# Antibody Fv design against a Streptomycetaceae gas vesicle protein

Target: MHDPASPTPNSSEPTSTVSYGVAFETVGRVIAWYSREILAERRSPAPDTARMEQLIAEHRECMQDQARLEEAGGEEMAQLNARYAARLEELGSPGA

Starting Fv, with each chain numbered sequentially: VH: QVQLVQSGAEVKKPGSSVKVSCKASGGYLSYYAISWVRQAPGQGLEWMGGIIIRSGTTNYAQKFQGRVTITADESTSTAYMELSSLRSEDTAVYYCARVTSYSDFISYMNVWGQGTMVTVSS VL: QSVLTQPPSVSGAPGQRVTISCTGGNSNIGAANFVHWYQQLPGAAPKLLIYGDVTRASGVPDRFSGSQSGTSASLAITGLQADDEADYYCQSIDSSTSLLFFGGGTQLTVL

Predicted complex (target, then binder):
Amino acid sequence: MHDPASPTPNSSEPTSTVSYGVAFETVGRVIAWYSREILAERRSPAPDTARMEQLIAEHRECMQDQARLEEAGGEEMAQLNARYAARLEELGSPGA
Amino acid sequence: QVQLVQSGAEVKKPGSSVKVSCKASGGYLSYYAISWVRQAPGQGLEWMGGIIIRSGTTNYAQKFQGRVTITADESTSTAYMELSSLRSEDTAVYYCARVTSYSDFISYMNVWGQGTMVTVSS
Amino acid sequence: QSVLTQPPSVSGAPGQRVTISCTGGNSNIGAANFVHWYQQLPGAAPKLLIYGDVTRASGVPDRFSGSQSGTSASLAITGLQADDEADYYCQSIDSSTSLLFFGGGTQLTVL
């Protein structure tokens, strides 16, 4: 269990310094969060079907965004990384 | 689009070894896992093992433990599977597949190589 | 012998519905681990069809669907077409060993 939130890449200037690996892991951590939530709902004695359907849809979107990194230029990589890093912080907040 | 391109077909003698390569084309390998799956003629898919590229961590199916070695070279985006002490029952198509799970609970293969036919005959 | 059991073959007429079962146990499907499905057309490499029990891979028509209950999973194909004639495999992970397993495969014939 590793949290790479401590080291931050250059956040003030050209986003082309964000590597594919950094962006991939950032999106991957959000994907992992959705995977665990979907499993938790499935294991619940009374699963919330609407919540599970929403989690699955959002999980699919994250998988699609991770796939876009394969063809992304440096600017798109950095934008996806920033978006998912912010998302990860939201998901880590109490009451999320 | 990411493609996995495998090395060409091989014909081997019993008792020898074979090493099949699997190179990512148009994408990245180092942040994924690679699984190796074989299929004997007329038979089903059989998972052999896999490697998490960045850590080098391997996991092998019990049937192949001791005979299979899976490695990777991050710098060339290439994974390798070596099977030793070959016998005729190892005649099969060997596939590599990229695993898109970051979580231990989700391990599925979204990109498959074209397959490498390995024939073991005396 | 496969940890995940599938019928060796199923058949259906064009336009009909068929289901393909995948039965595991308490350390895999029964532990709420996801089931994934692959289609292998004759002479081709396998292709991802369904992942996470229910989610269709890109480009897979909605007449393919997956489900999971207890220690079993199922792939349903409606509006059966000749081009659906293929081998189908389920796959999951075993929580006790952390090993990946395929089912034995099911040959679908369209009659």

All structures and binding effects here are model predictions, not experimental results.

## 1. Light N33E

Light Asn33, in CDR-L1, grazes target Arg42 and Arg43. With N33E, predicted affinity holds, and the starting Fv remains the working design. Glu33 finds no lasting partner, so its charge apparently goes unused despite the nearby arginines.

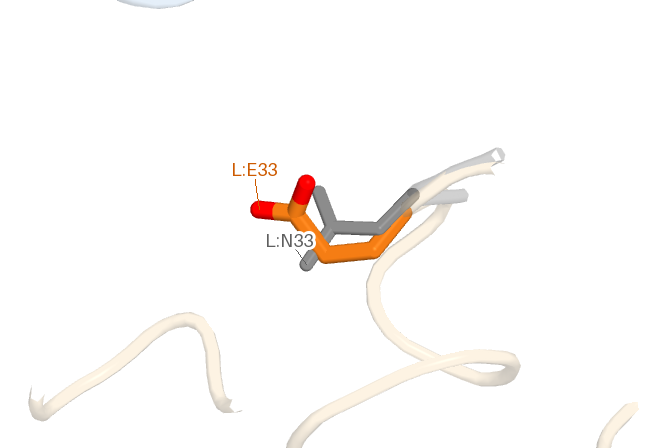
Light N33E, old side chain gray and new orange, with no target residues (blue elsewhere) close enough to draw. Dashes in these pictures mark polar contacts in a single prediction; only those that persist from model to model count as bonds in the text.

## 2. Heavy Y28N + light Y51L

Heavy Tyr28, in CDR-H1, rests on target Tyr20, and light framework Tyr51 brushes target His59, Arg60 and Met63. Under these mutations, the modelled interface becomes neither stronger nor weaker, and neither is kept. Asn28 loses contact while Leu51 packs against Met63, so a loss and a gain may cancel.

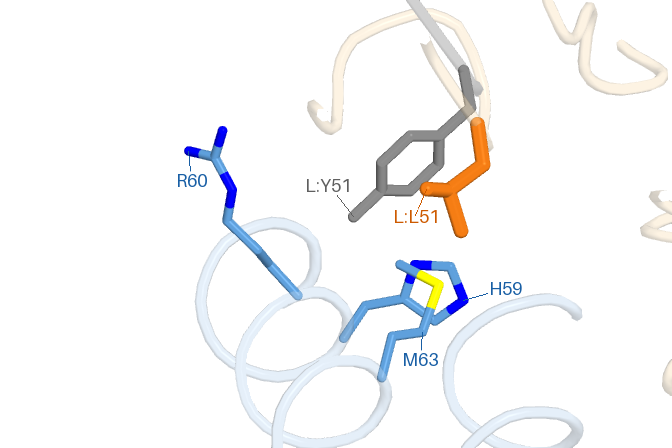
Light Y51L with target His59, Arg60 and Met63.

## 3. Heavy Y108N + light F34R

Heavy Tyr108, in CDR-H3, contacts target Met63, and light Phe34, in CDR-L1, lies against target Ile38, Leu39 and Arg42. This variant is predicted to underperform the working design and is dropped. It has no reliable pose. Both mutations replace rings with polar groups at largely hydrophobic sites, and either could be responsible.

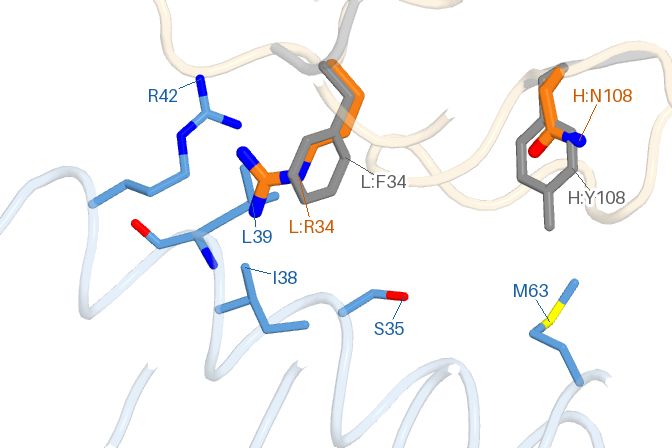
Light F34R + heavy Y108N laid onto the earlier pose, with target Ile38, Leu39, Arg42 and Met63.

## 4. Heavy S103Y + heavy I106N

In CDR-H3, Ser103 has no stable contact and Ile106 packs against target Ser35. Predicted binding after these mutations is about the same, so the working design stands. Tyr103 gains no partner and Asn106 only skims target Ile31, Ser35 and His59, suggesting that neither position contributes much yet.

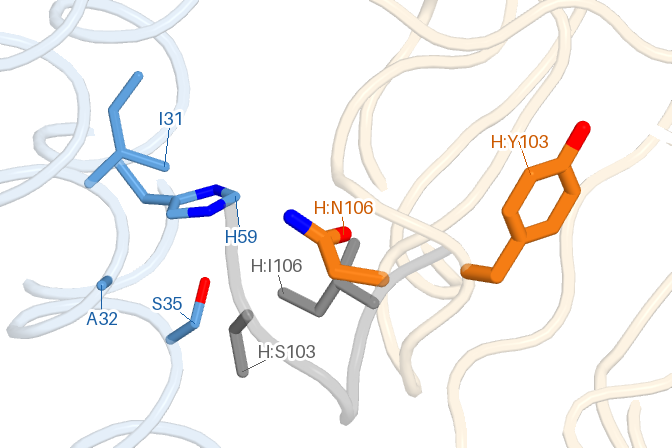
Heavy S103Y + I106N with target Ile31, Ala32, Ser35 and His59.

## 5. Heavy S107Y + light T55N

Heavy Ser107, in CDR-H3, makes no consistent contact, while light Thr55, in CDR-L2, leans on target Arg60. When both mutations go in, predicted affinity rises sharply, and this becomes the working design. Asn55 keeps the packing and adds a hydrogen bond to Arg60, a good partner for an amide oxygen. Tyr107 has no steady contact but could shape its loop, so the credit cannot be divided.

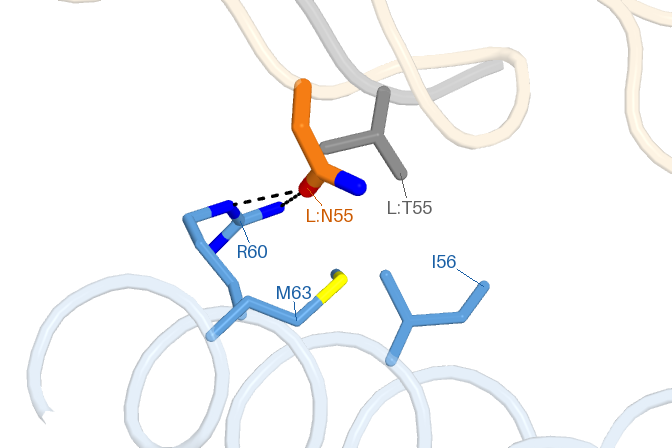
Light T55N with target Ile56, Arg60 and Met63.

## 6. Light F34L

Light Phe34 now sits against target Ser35, Ile38, Leu39 and His59. Under F34L, the modelled interface becomes much weaker, and Phe34 stays. The variant cannot be placed with confidence. Hydrophobicity alone seems insufficient here: the patch probably needs the breadth of a ring.

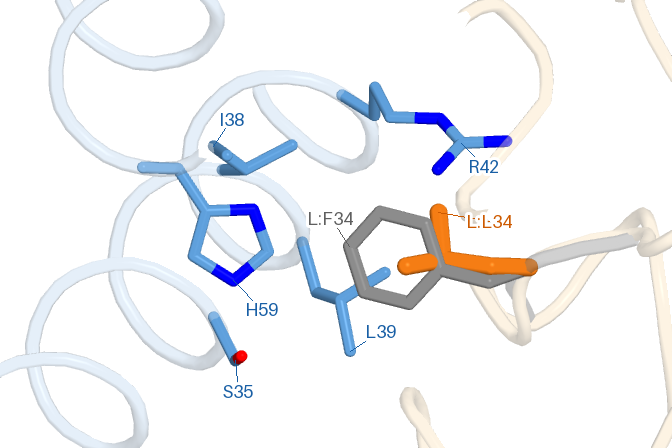
Light F34L laid onto the earlier pose, with target Ser35, Ile38, Leu39, Arg42 and His59.

## 7. Heavy Y31R + light N55F

Heavy Tyr31, in CDR-H1, covers target Tyr20, Gly21 and Phe24, and light Asn55 hydrogen-bonds to target Arg60. This variant is expected to underperform the working design by a wide margin and is discarded. No dependable pose emerges. Losing the aromatic cover, the amide or both could explain it.

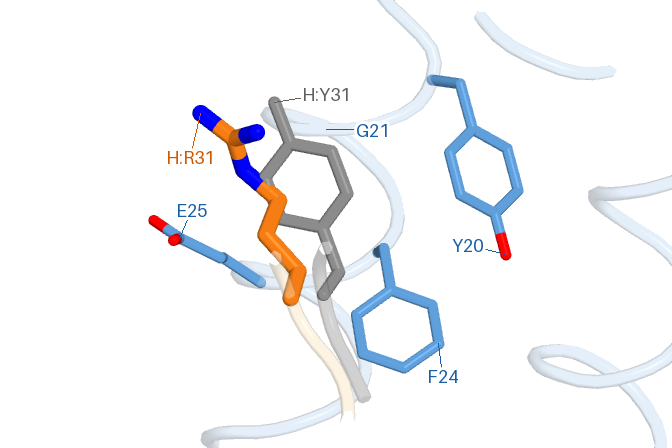
Heavy Y31R laid onto the earlier pose, with target Tyr20, Gly21, Phe24 and Glu25.

## 8. Heavy Y31I + heavy Y102F

Heavy Tyr31 packs on target Tyr20, Gly21 and Phe24, whereas Tyr102, in CDR-H3, currently has no firm contact. Predicted binding after these mutations is far weaker, and both tyrosines stay. The pose is again uncertain. Suspicion falls on Tyr31, whose flat ring suits a surface exposed by glycine, but Y102F is not tested separately.

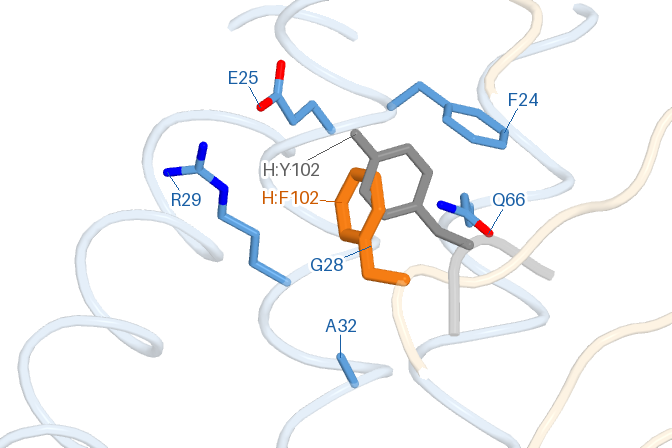
Heavy Y102F with target Phe24, Glu25, Gly28, Arg29 and Ala32.

## 9. Heavy Y32V + heavy I106V

Heavy Tyr32, in CDR-H1, hydrogen-bonds to target Tyr20 and packs against Phe24. Heavy Ile106 now meets target His59 and Met63. With both changed to valine, predicted affinity falls steeply, and the variant is dropped. It yields no trustworthy pose. Valine lacks the ring and hydroxyl of Tyr32 and is shorter than Ile106, so either site may suffer.

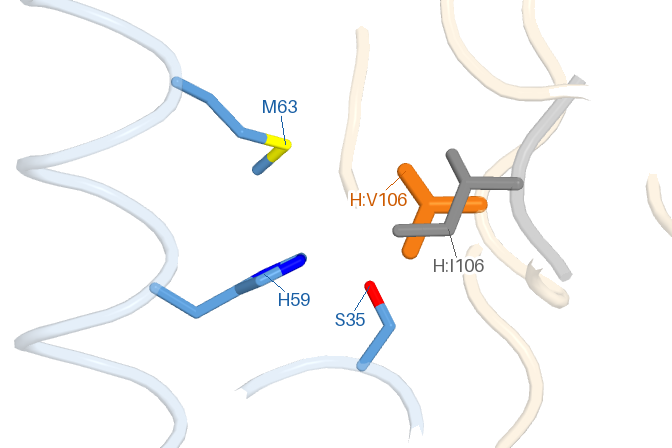
Heavy I106V with target Ser35, His59 and Met63.

## 10. Heavy F105L

Heavy Phe105, in CDR-H3, touches target Leu39. Under F105L, the modelled interface becomes stronger, and this is the new working design. Leu105 packs against target Ser35 and Arg36 instead. The smaller, branched side chain may fit this turn of the helix more closely.

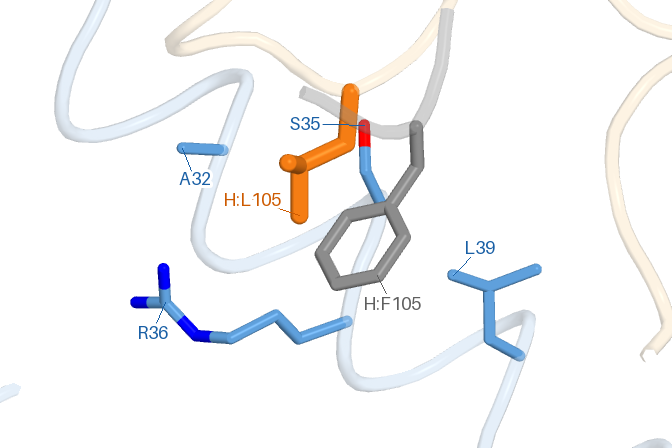
Heavy F105L with target Ala32, Ser35, Arg36 and Leu39.

## 11. Heavy I106N + light Y51E

Heavy Ile106 and light Tyr51 both pack on target Met63, and Ile106 also reaches target His59. This variant is predicted to fall far short of the working design and is not kept. Both residues let go of Met63, although heavy Tyr108 picks it up. Heavy Ser101 also loses target Phe24, and heavy Asp104 loses target Ile31 and Ser35. Polar groups probably suit the methionine poorly. I106N was tolerated in variant 4, but Ile106 was not then packing there.

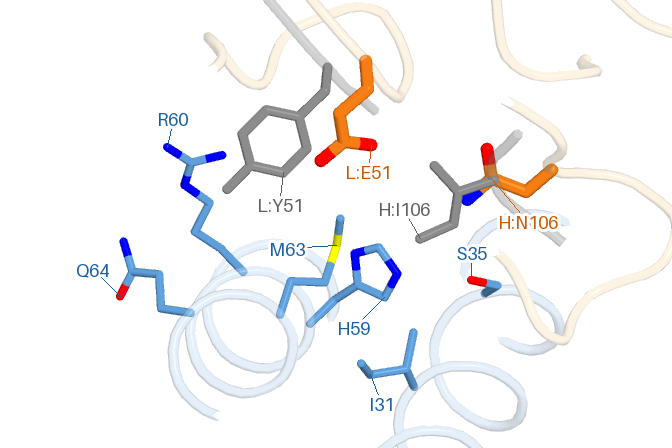
Heavy I106N + light Y51E with target His59, Arg60, Met63 and Gln64.

## 12. Heavy Y32W + heavy R98V

Heavy Tyr32 engages target Tyr20 and Phe24, and heavy Arg98, in CDR-H3, forms a salt bridge with target Glu70. Predicted binding after these mutations is much weaker, so neither is adopted. Trp32 retains Phe24 but loses the Tyr20 hydrogen bond, and Val98 cannot pair with Glu70. New packing by heavy Tyr102 and Leu105 apparently fails to compensate.

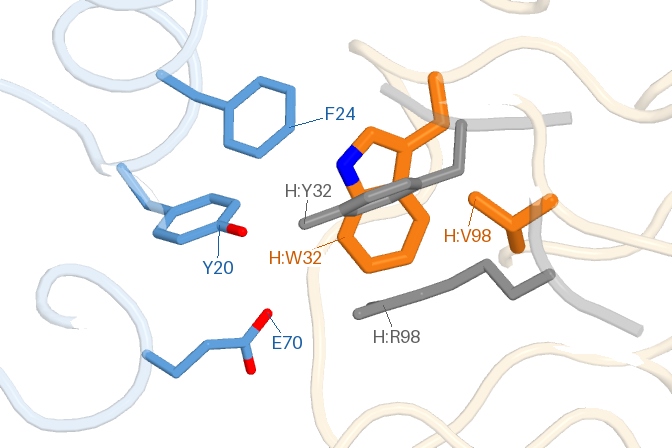
Heavy Y32W + R98V with target Tyr20, Phe24 and Glu70.

## 13. Heavy R98N + light Y51N

Heavy Arg98 pairs with target Glu70, and light Tyr51 lies on target Met63. With asparagine at both positions, predicted affinity drops heavily, and the working design is unchanged. The salt bridge disappears and Asn51 hardly reaches Met63. As in variants 11 and 12, heavy Ser101 and Asp104 lose their contacts, suggesting that CDR-H3 shifts.

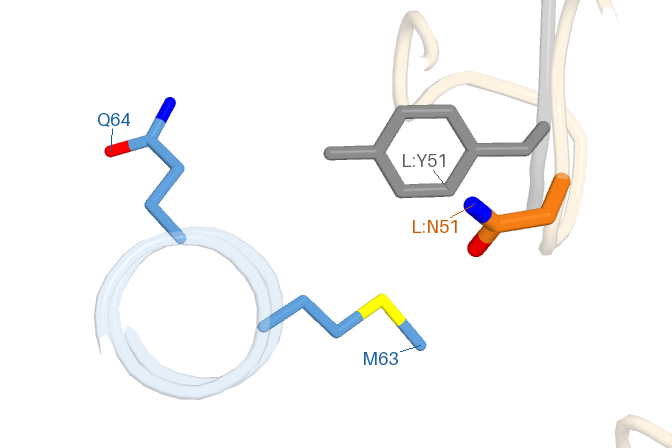
Light Y51N with target Met63 and Gln64.

## 14. Light N55Q

Light Asn55 both packs against and hydrogen-bonds to target Arg60. Under N55Q, the modelled interface becomes far weaker, and Asn55 stays. Gln55 keeps the packing but loses the bond, probably because its extra methylene misplaces the amide. This supports a role for Asn55 in the gain of variant 5.

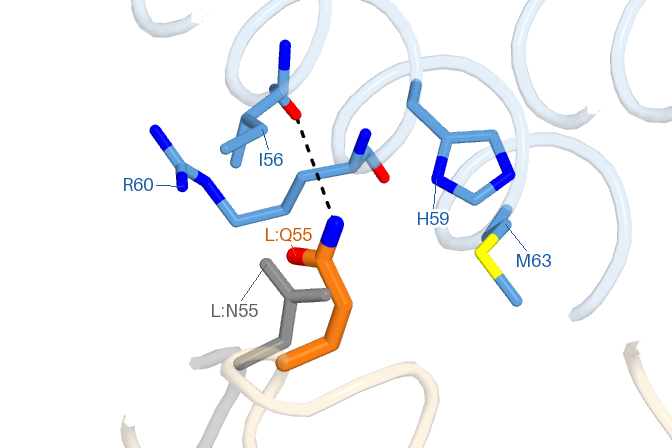
Light N55Q with target Ile56, His59, Arg60 and Met63.

## 15. Heavy D104G + light N33S

Heavy Asp104, in CDR-H3, packs on target Ile31 and makes a backbone hydrogen bond to target Ser35. Light Asn33 grazes target Leu39. This variant is predicted to outperform the working design and replaces it. Gly104 keeps the backbone bond, and Ser33 touches the target only lightly. Heavy Leu105 trades Ser35 for target Ala32, light Gly30 gains a backbone bond to target Arg42, and light Ala31 packs on target Arg43. Smaller side chains may let both loops settle, though neither mutation is isolated.

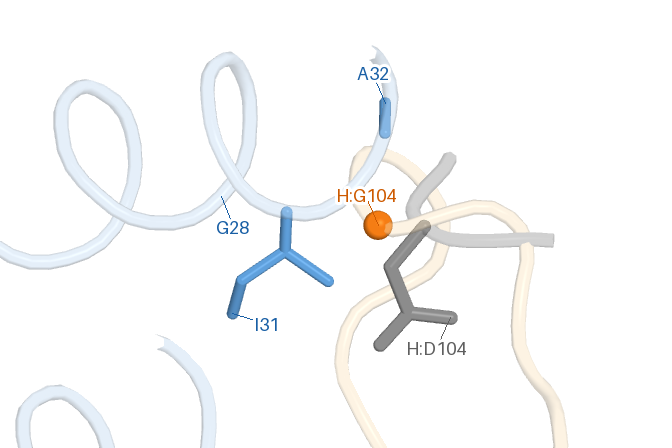
Heavy D104G with target Gly28, Ile31 and Ala32.

## What the target wants

The best design carries heavy D104G + F105L + S107Y and light N33S + T55N. It has a confidently modelled interface and is predicted to bind far better than the start.

Final Fv: VH: QVQLVQSGAEVKKPGSSVKVSCKASGGYLSYYAISWVRQAPGQGLEWMGGIIIRSGTTNYAQKFQGRVTITADESTSTAYMELSSLRSEDTAVYYCARVTSYSGLIYYMNVWGQGTMVTVSS VL: QSVLTQPPSVSGAPGQRVTISCTGGNSNIGAASFVHWYQQLPGAAPKLLIYGDVNRASGVPDRFSGSQSGTSASLAITGLQADDEADYYCQSIDSSTSLLFFGGGTQLTVL

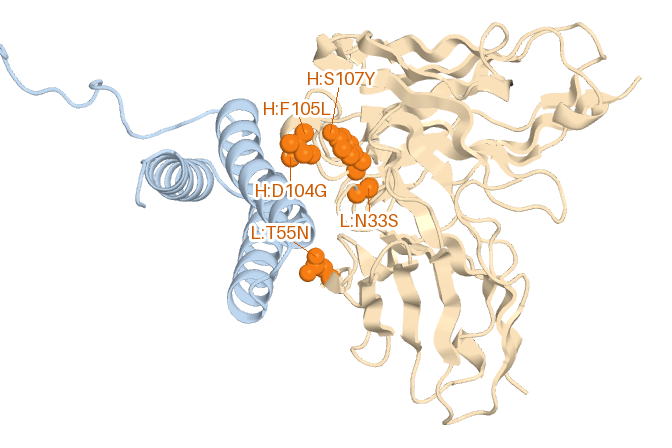
The final complex, target pale blue and binder pale orange, with changed side chains as orange spheres.

The predictions favor a broad light Phe34 over target Ile38 and Leu39, a short amide at light 55 for target Arg60, and leucine over phenylalanine at heavy 105. Paired mutations also point to keeping heavy Tyr31 and Tyr32 on target Tyr20 and Phe24, heavy Arg98 opposite target Glu70, and hydrophobic residues at heavy 106 and light 51 around target Met63. Small residues suit heavy 104 and light 33, at least together. Target Arg42 is held throughout by light Asp53 and Gln68 at the start and finish, though neither is mutated.

The models argue against shrinking the aromatic anchors, lengthening light Asn55, removing the charge at heavy 98, or surrounding target Met63 with polar side chains.